The target is the bacterial protein IacB.

Target sequence: MEAKKTLRVLFCMGINQNFHDAEPVEAKAVWAAFGEMWNGIHALPNITVYGSLDDDQSMVGPSDGWPWTTYLLVDVPNIETVHAACDLFRTTVVGDGPYKLWKYCKVEARVGRELIIQQ

Starting binder sequence: GPAKLFKRTLKNYEKIAKAFFGDDIGDIEELRDRLVREYRAAGYGEGLDSDEDEDDSVDLDDEEERREYYLILRLMSKLFHAIPRKMIKANQ

Predicted complex (target, then binder):
């Protein structure tokens, strides 16, 4: 029986204008909800986190794409785990509600495999 | 246009920063000024200096307006990330 292949995933995250327009109490609640979501991803079963970064220092090589600013590199056992991670944006409540983190943030998963380049 | 959106967003950011830190926002103002310089360096300074733009809507089907908007989102994300970092330091 072949070993089950893991998926190498880059989660790309960023904030949108709804967050930038928030009142101070709402903004604090969004930051707290982002932290809850972040912890939720790390707690997913059989996830291996390789690292995270934000690109607050600089961008070299301009991009015309949507401006992702936060990145998380992981291995997960299946696509259902990818969906569960992204669903945390839809289910994590901001403050007392009714809004969820998805109103203020965007997530995209780049789903692949380990890159191997022979020398 | 995108420049008016940037001005409005900067004002809201300062409101948030003052709400959490009062007058202790010199470091935040330095970061804001650096990011305004980056916006100007990208070629958008004329819009920032003009009072002629009455509307802060952005036409995302216009490639140039979309590019400027994405730059604004990126720059403002840096400012909005700075507040939770400062809150953590203040609690230490």
């Amino acid at each position: 029986m072949e070993a089950k292949k893991t998926l190498r995933v880059l989660f790309c995250m960023g904030i949108n204008q709804n967050f930038h327009d928030a009142e101070p109490v709402e903004a604090k609640a969004v930051w707290a909800a982002f932290g809850e979501m972040w912890n939720g991803i790390h707690a997913l079963p059989n996830i291996t986190v390789y690292g995270s970064l934000d690109d607050d220092q600089s961008m070299v090589g301009p991009s015309d794409g949507w401006p992702w600013t936060t990145y998380l590199l992981v291995d997960v056992p299946n696509i259902e785990t990818v969906h569960a991670a992204c669903d945390l944006f839809r289910t994590t409540v901001v403050g007392d509600g009714p809004y969820k983190l998805w109103k203020y943030c965007k997530v995209e998963a780049r789903v692949g495999r380990e890159l191997i380049i022979q020398q | 246009g995108p420049a008016k959106l940037f001005k409005r967003t900067l004002k809201n950011y300062e409101k948030i920063a003052k709400a959490f830190f009062g007058d202790d926002i010199g470091d935040i103002e330095e970061l804001r000024d650096r990011l305004v310089r980056e916006y100007r360096a990208a070629g958008y300074g004329e819009g920032l200096d003009s009072d002629e733009d009455e509307d802060d809507s952005v036409d995302l089907d216009d490639e140039e307006e979309r590019r400027e908007y994405y730059l604004i989102l990126r720059l403002m994300s840096k400012l909005f990330h700075a507040i939770p970092r400062k809150m953590i330091k203040a609690n230490q």

All structures and binding outcomes described here come from computation, and none has been measured.

The binder's Ile83, in helix 4, rests against the target's Trp31. What happens when Ile83Val shortens it by one carbon?

Prediction: The variant ranks about level with the starting design, and the mutation is not kept. Valine still reaches Trp31, which suggests that the extra carbon adds little.

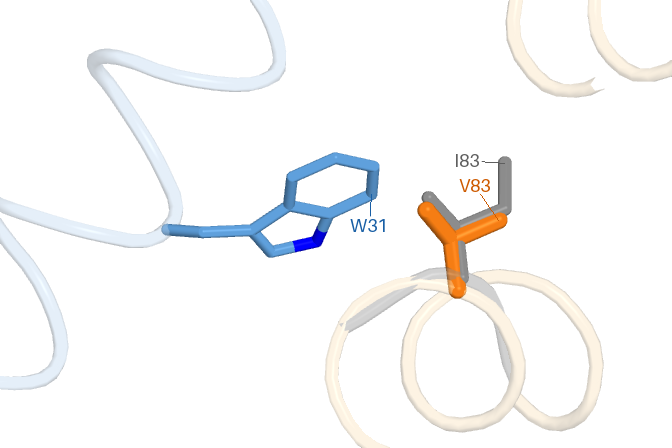
Ile83Val beside the target's Trp31, with the old side chain in gray, the new one in orange and the target in blue. The close-ups each come from a single predicted structure, whose polar contacts are dashed; only those that persist from model to model count as bonds in the text.

In binder helix 1, Thr9 hydrogen-bonds to the target's Gln17 and touches His20, while Pro84 in helix 4 lies against the target's Trp31. How does Thr9Ser with Pro84Gln fare?

Prediction: Predicted affinity increases, and both mutations are carried forward. Ser9 keeps the hydrogen bond but leaves His20, Gln84 still meets Trp31, and the binder's His81 gains a hydrogen bond to the target's Thr70. Removing a proline may steady the helix, though neither mutation can be credited alone.

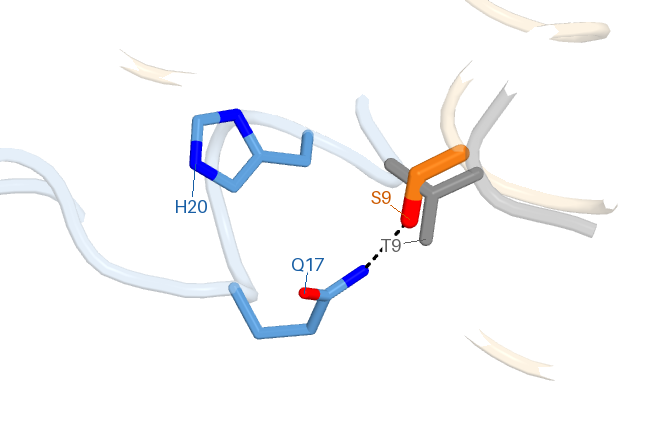
Thr9Ser with the target's Gln17 and His20.

The binder's Arg74, in helix 4, forms a salt bridge with the target's Asp55, touches Met59 and Pro67, and hydrogen-bonds to the Trp68 backbone. What does Arg74Ala do?

Prediction: The ranking is essentially unchanged, so the best design so far keeps arginine. Alanine loses both polar interactions and only grazes the target's Met59, Pro67 and Thr69. Arginine's contacts apparently bring little net benefit, perhaps because water competes for them.

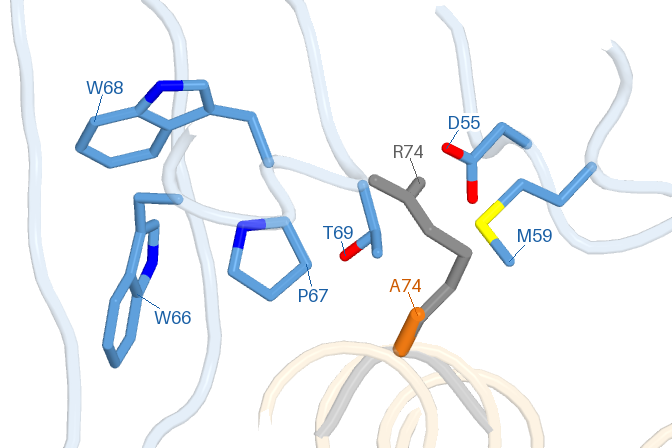
Arg74Ala with target residues including Asp55, Met59, Pro67 and Trp68.

Tyr13 in binder helix 1 lies against the target's Phe19 and His20 and hydrogen-bonds to the latter. Met87 in helix 4 touches the target's Trp31. What follows from Tyr13Phe plus Met87Gln?

Prediction: Predicted affinity holds about steady, and neither mutation is retained. Phe13 has no lasting hold on the target, Gln87 only brushes Trp31, and the binder's Ile16 loses that ring. The contacts do not explain why these losses cost so little.

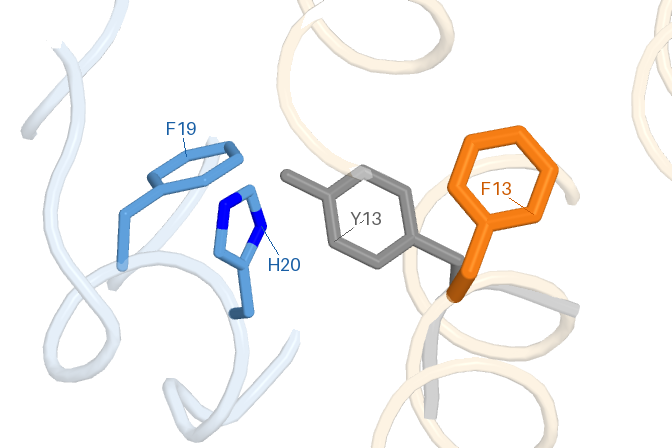
Tyr13Phe with the target's Phe19 and His20.

The binder's Ala19, in helix 1, sits against the target's Pro24. How does the bulkier side chain of Ala19Val compare?

Prediction: This variant ranks higher and becomes the best design so far. Pro24 remains the only partner, so the likely gain is that valine's two additional methyl groups cover more of the nonpolar proline ring.

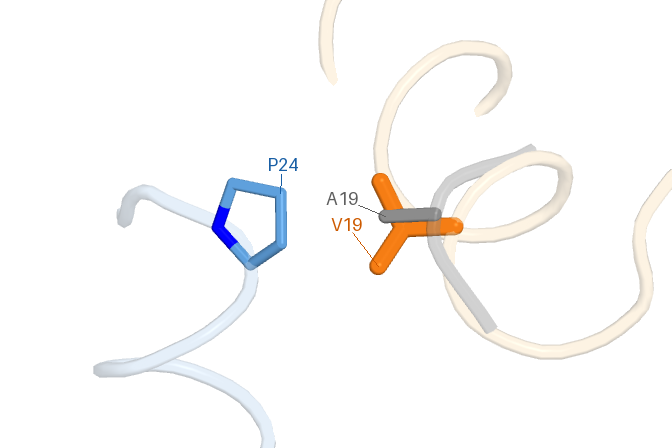
Ala19Val next to the target's Pro24.

Ile83Phe puts an aromatic ring where the binder's isoleucine meets the target's Trp31. What is the effect?

Prediction: Predicted affinity decreases, and isoleucine stays. Phe83 hardly reaches Trp31, and the binder's Tyr13 loses its contacts with the target's Phe19 and His20. Since valine was tolerated, the site seems to suit a compact aliphatic group better than a large ring.

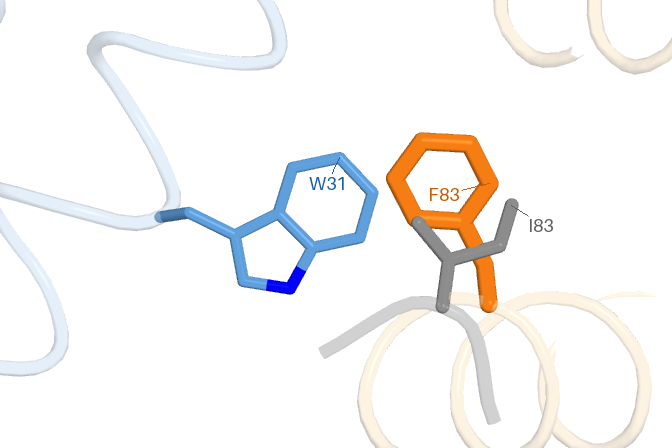
Ile83Phe beside the target's Trp31.

In binder helix 1, Ile16 touches the target's Pro24 and Trp31, and Phe20 touches Lys28 and Trp31. How does the design respond to Ile16Ser and Phe20Leu together?

Prediction: It ranks far lower, and the pair is dropped. Both new residues keep the same partners, and binder helix 4 even adds contacts with the target's Phe34 and the Trp31 backbone. Smaller side chains, one of them polar, probably bury this hydrophobic patch less well, but the two effects cannot be separated.

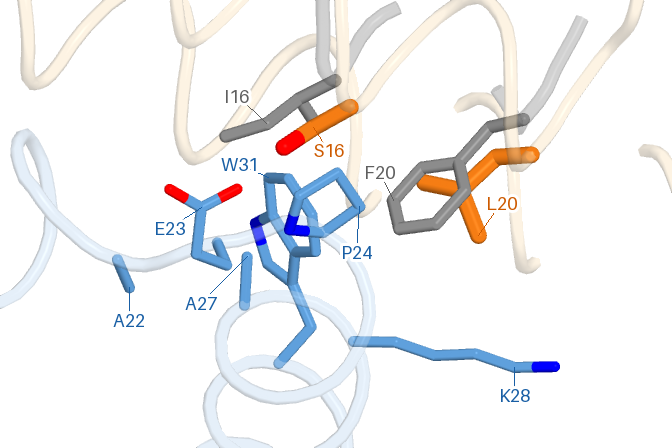
Ile16Ser and Phe20Leu with target residues including Pro24, Lys28 and Trp31.

The binder's Arg74 pairs with the target's Asp55 and touches Met59 and Pro67. What comes of Arg74Lys, which preserves the positive charge?

Prediction: The variant ranks lower, so arginine remains. Lysine keeps the salt bridge and Pro67, leaves Met59 and hydrogen-bonds to the target's Trp68 backbone. These contacts do not account for the decline, especially as alanine was tolerated here.

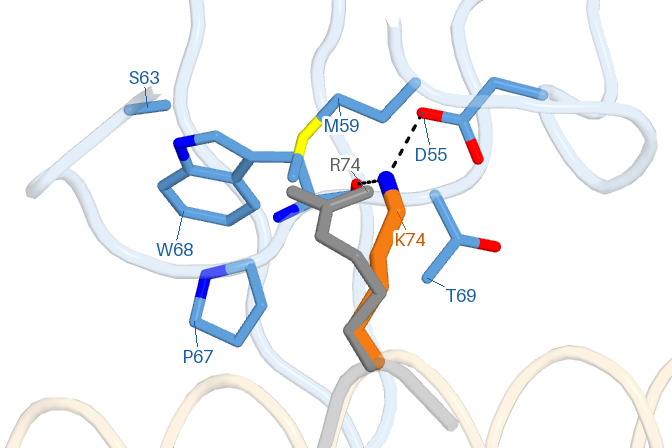
Arg74Lys with target residues including Asp55, Met59, Pro67 and Trp68.

Asp33 and Glu38, in binder helix 2, make no persistent contact with the target. His81 in helix 4 touches the target's Asp54 and hydrogen-bonds to Thr69 and Thr70. What do Asp33His, Glu38Met and His81Leu do together?

Prediction: Predicted affinity decreases sharply, and all three are discarded. The helix 2 positions stay off the target, Leu81 retains only Asp54, and the binder's Tyr13 loses its target contacts. Leucine's inability to hydrogen-bond to the threonines is a plausible cause, though the other mutations may contribute.

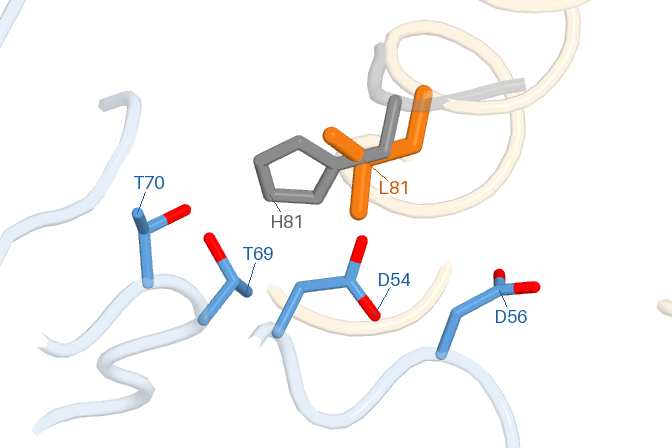
His81Leu with the target's Asp54, Asp56, Thr69 and Thr70.

Leu5 in binder helix 1 touches the target's Gln17. In helix 4, Ser77 touches the target's Thr69, and Arg85 forms salt bridges with Asp54 and Asp56. Where does a variant with Leu5Lys, Ser77Asp and Arg85Gln rank?

Prediction: Much lower, and it is set aside. Lys5 only skims Gln17, which trades contact with the binder's Leu73 for a hydrogen bond to the binder's Tyr69. Asp77 lies against the target's Ile15 and Thr69, and Gln85 disengages. Lost salt bridges and a charge beside nonpolar Ile15 could both be costly.

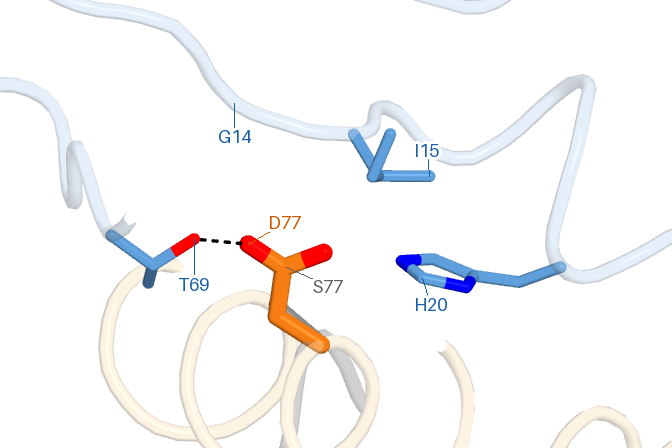
Ser77Asp with the target's Gly14, Ile15, His20 and Thr69.

The binder's Val19 covers the target's Pro24, whereas Asp62 in a binder loop and Glu63 in helix 4 have no stable target partner. What results from Val19Ala, Asp62Asn and Glu63Pro?

Prediction: There is a large decrease in predicted affinity, and none is adopted. Ala19 still touches Pro24, and the other two remain off the target. Undoing the earlier valine gain probably explains part of the drop, while proline might alter the start of helix 4.

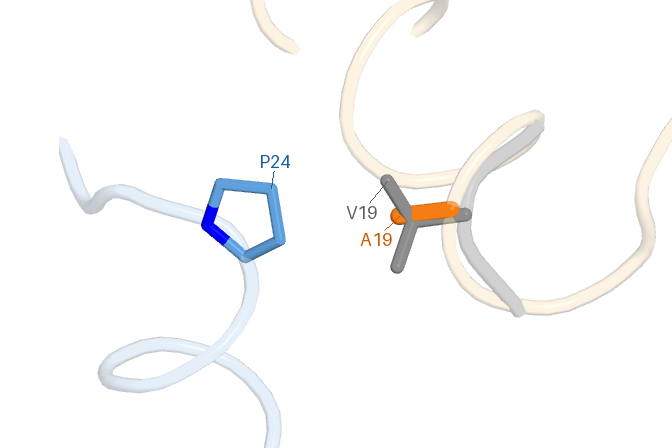
Val19Ala next to the target's Pro24.

Arg85Ser changes only the binder residue that pairs with the target's Asp54 and Asp56. How does it compare with the best design so far?

Prediction: It ranks lower, and arginine is retained. Serine, like glutamine before it, makes no lasting target contact. A long, positively charged side chain appears to be what this pair of aspartates favors.

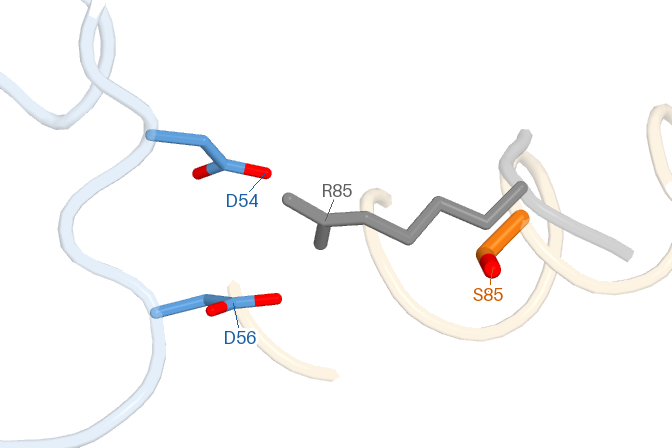
Arg85Ser with the target's Asp54 and Asp56.

Lys15 in binder helix 1 forms a salt bridge with the target's Glu23 and touches Pro24. In helix 4, Phe80 lies against the target's Ile15, Phe19 and Trp31, and Ile83 against Trp31. What is the combined effect of Lys15Gly, Phe80Leu and Ile83Val?

Prediction: Predicted affinity decreases steeply, so the set is rejected. Gly15 and Val83 come away from the target, Leu80 keeps its partners and adds His20, and the binder's Tyr13, Ile16 and Ser77 shed contacts. Ile83Val was neutral alone in the starting design, so suspicion falls on the missing salt bridge, glycine's flexibility or the lost aromatic ring.

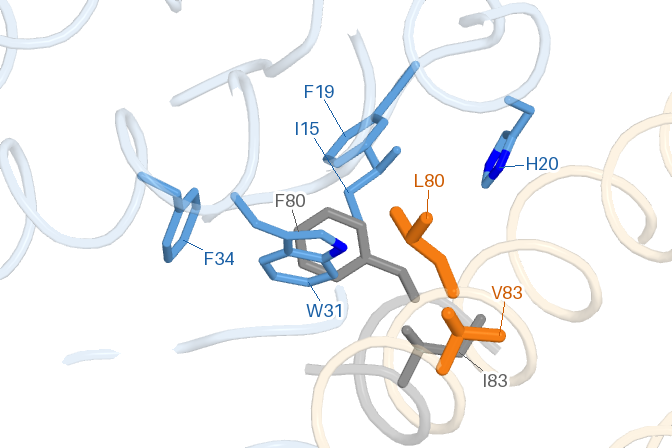
Phe80Leu and Ile83Val with the target's Ile15, Phe19, His20, Trp31 and Phe34.

The binder's loop residues Leu60 and Asp62 have no regular target contact, and Lys78 in helix 4 touches the target's Asp56. What happens with Leu60Glu, Asp62Asn and Lys78Tyr?

Prediction: The variant ranks higher, and all three mutations join the best design so far. Tyr78 hydrogen-bonds to the target's Asp55, including its backbone, and lies against Asp55, Asp56 and Thr69. The binder's Arg34 gains a hydrogen bond to the Asp56 backbone, while its Arg74 and Ser77 reach the target's Thr69 and Ile15, respectively. The loop positions stay unengaged, making tyrosine's ring and hydroxyl the likeliest source of the gain, though this mutation is not tested alone.

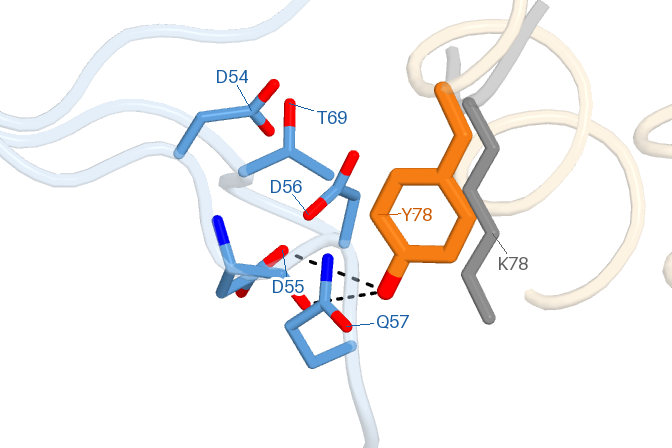
Lys78Tyr with target residues including Asp55, Asp56 and Thr69.

The binder's Gln84 rests against the target's Trp31. What does the nonpolar substitution Gln84Val bring?

Prediction: A far lower rank, so glutamine stays. Valine still touches Trp31, but the binder's Ile16 and Phe20 lose that ring and its Tyr13 loses the target's Phe19, despite added contacts from binder residues Tyr78 and His81. Valine branches close to the backbone, which may strain the helix here or shift how the binder sits.

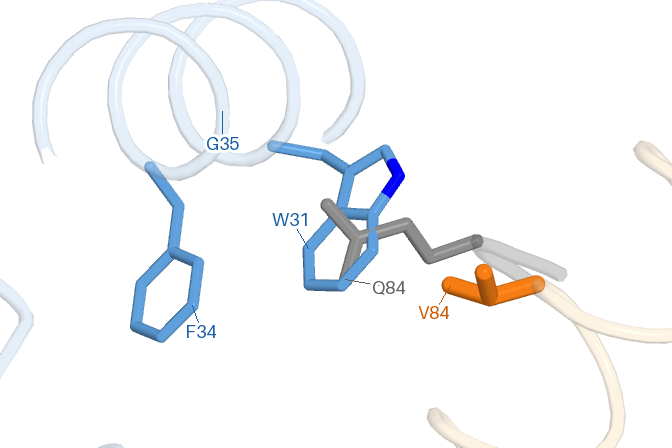
Gln84Val with the target's Trp31, Phe34 and Gly35.

The binder's Phe20 lies against the target's Lys28 and Trp31. How does the larger ring of Phe20Trp fare?

Prediction: Predicted affinity decreases greatly, and phenylalanine is kept. Trp20 touches the target's Ala27 and Lys28 but misses Trp31. The binder's Phe80 also loses its backbone hydrogen bond to Trp31, and its Arg34 loses the bond to the target's Asp56. The bigger ring probably cannot fit where phenylalanine does.

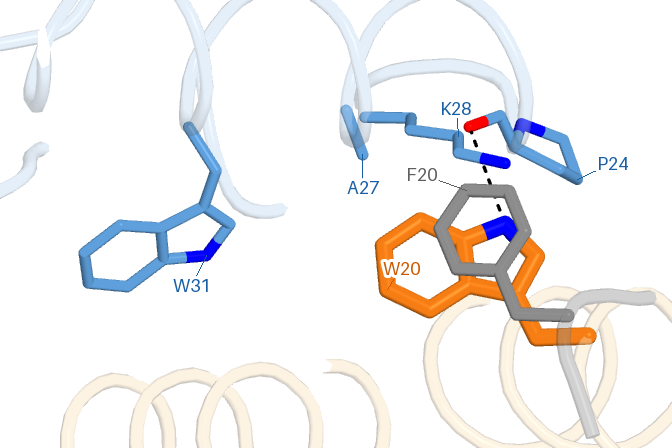
Phe20Trp with the target's Pro24, Ala27, Lys28 and Trp31.

Gln84Thr places a shorter polar side chain where the binder's glutamine meets the target's Trp31. What is the result?

Prediction: The variant ranks lower and is not carried forward. Threonine touches and hydrogen-bonds to Trp31, and the binder's His81 bonds to the target's Asp54, but the contacts that binder residues Arg34, Arg74 and Ser77 gained alongside Tyr78 disappear. Threonine shares valine's branching, which may be the common problem, with its hydroxyl perhaps softening the loss.

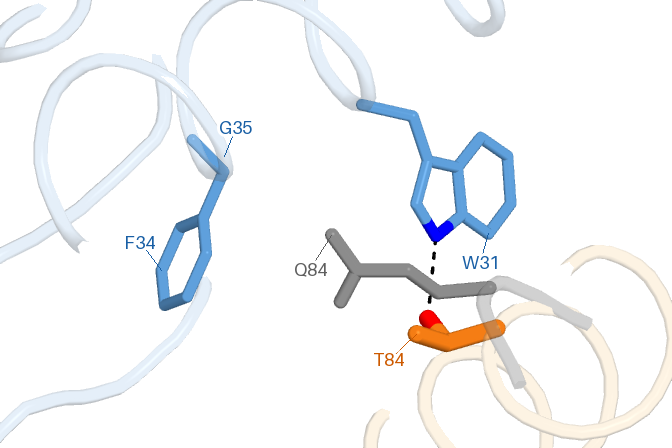
Gln84Thr with the target's Trp31, Phe34 and Gly35.

The best design overall carries Thr9Ser, Ala19Val, Leu60Glu, Asp62Asn, Lys78Tyr and Pro84Gln. It ranks far higher than the starting design, and its interface is modelled with confidence.

Final binder sequence: GPAKLFKRSLKNYEKIAKVFFGDDIGDIEELRDRLVREYRAAGYGEGLDSDEDEDDSVDEDNEEERREYYLILRLMSYLFHAIQRKMIKANQ

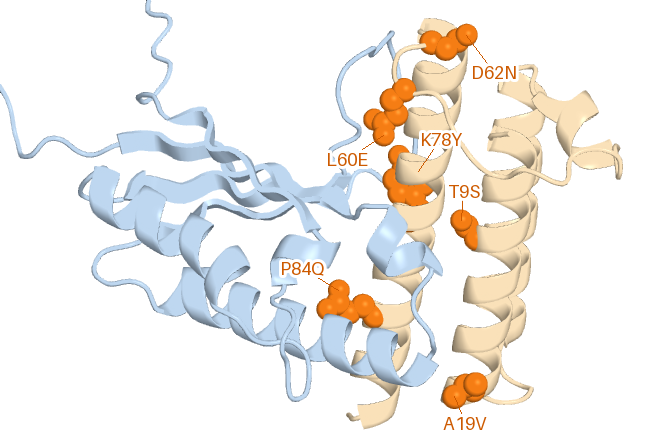
The final complex, with the target in pale blue, the binder in pale orange and the side chains that differ from the start as orange spheres.

Against IacB, the predictions favor a binder whose helices 1 and 4 closely cover the hydrophobic surface around the target's Pro24 and Trp31. On the binder, this means valine rather than alanine at 19, phenylalanine at 20, isoleucine or valine at 83, and unbranched glutamine at 84. The binder's Ile16 and Phe80 also look worth keeping, though they were changed only in combinations.

Along the target's Asp54 to Asp56 and nearby Thr69 and Thr70, the predictions favor charged and hydrogen-bonding partners. The binder's Arg85 has the clearest support, while the case for Tyr78 and His81, like that for Lys15 opposite the target's Glu23, rests on grouped mutations.

The changes to avoid in the binder are larger rings at 20 or 83, valine or threonine at 84, loss of the positive charge at 85, lysine at 74 and possibly an acid at 77. Alanine is tolerated at 74 despite losing a salt bridge, so a contact in the modelled structure does not always add predicted affinity.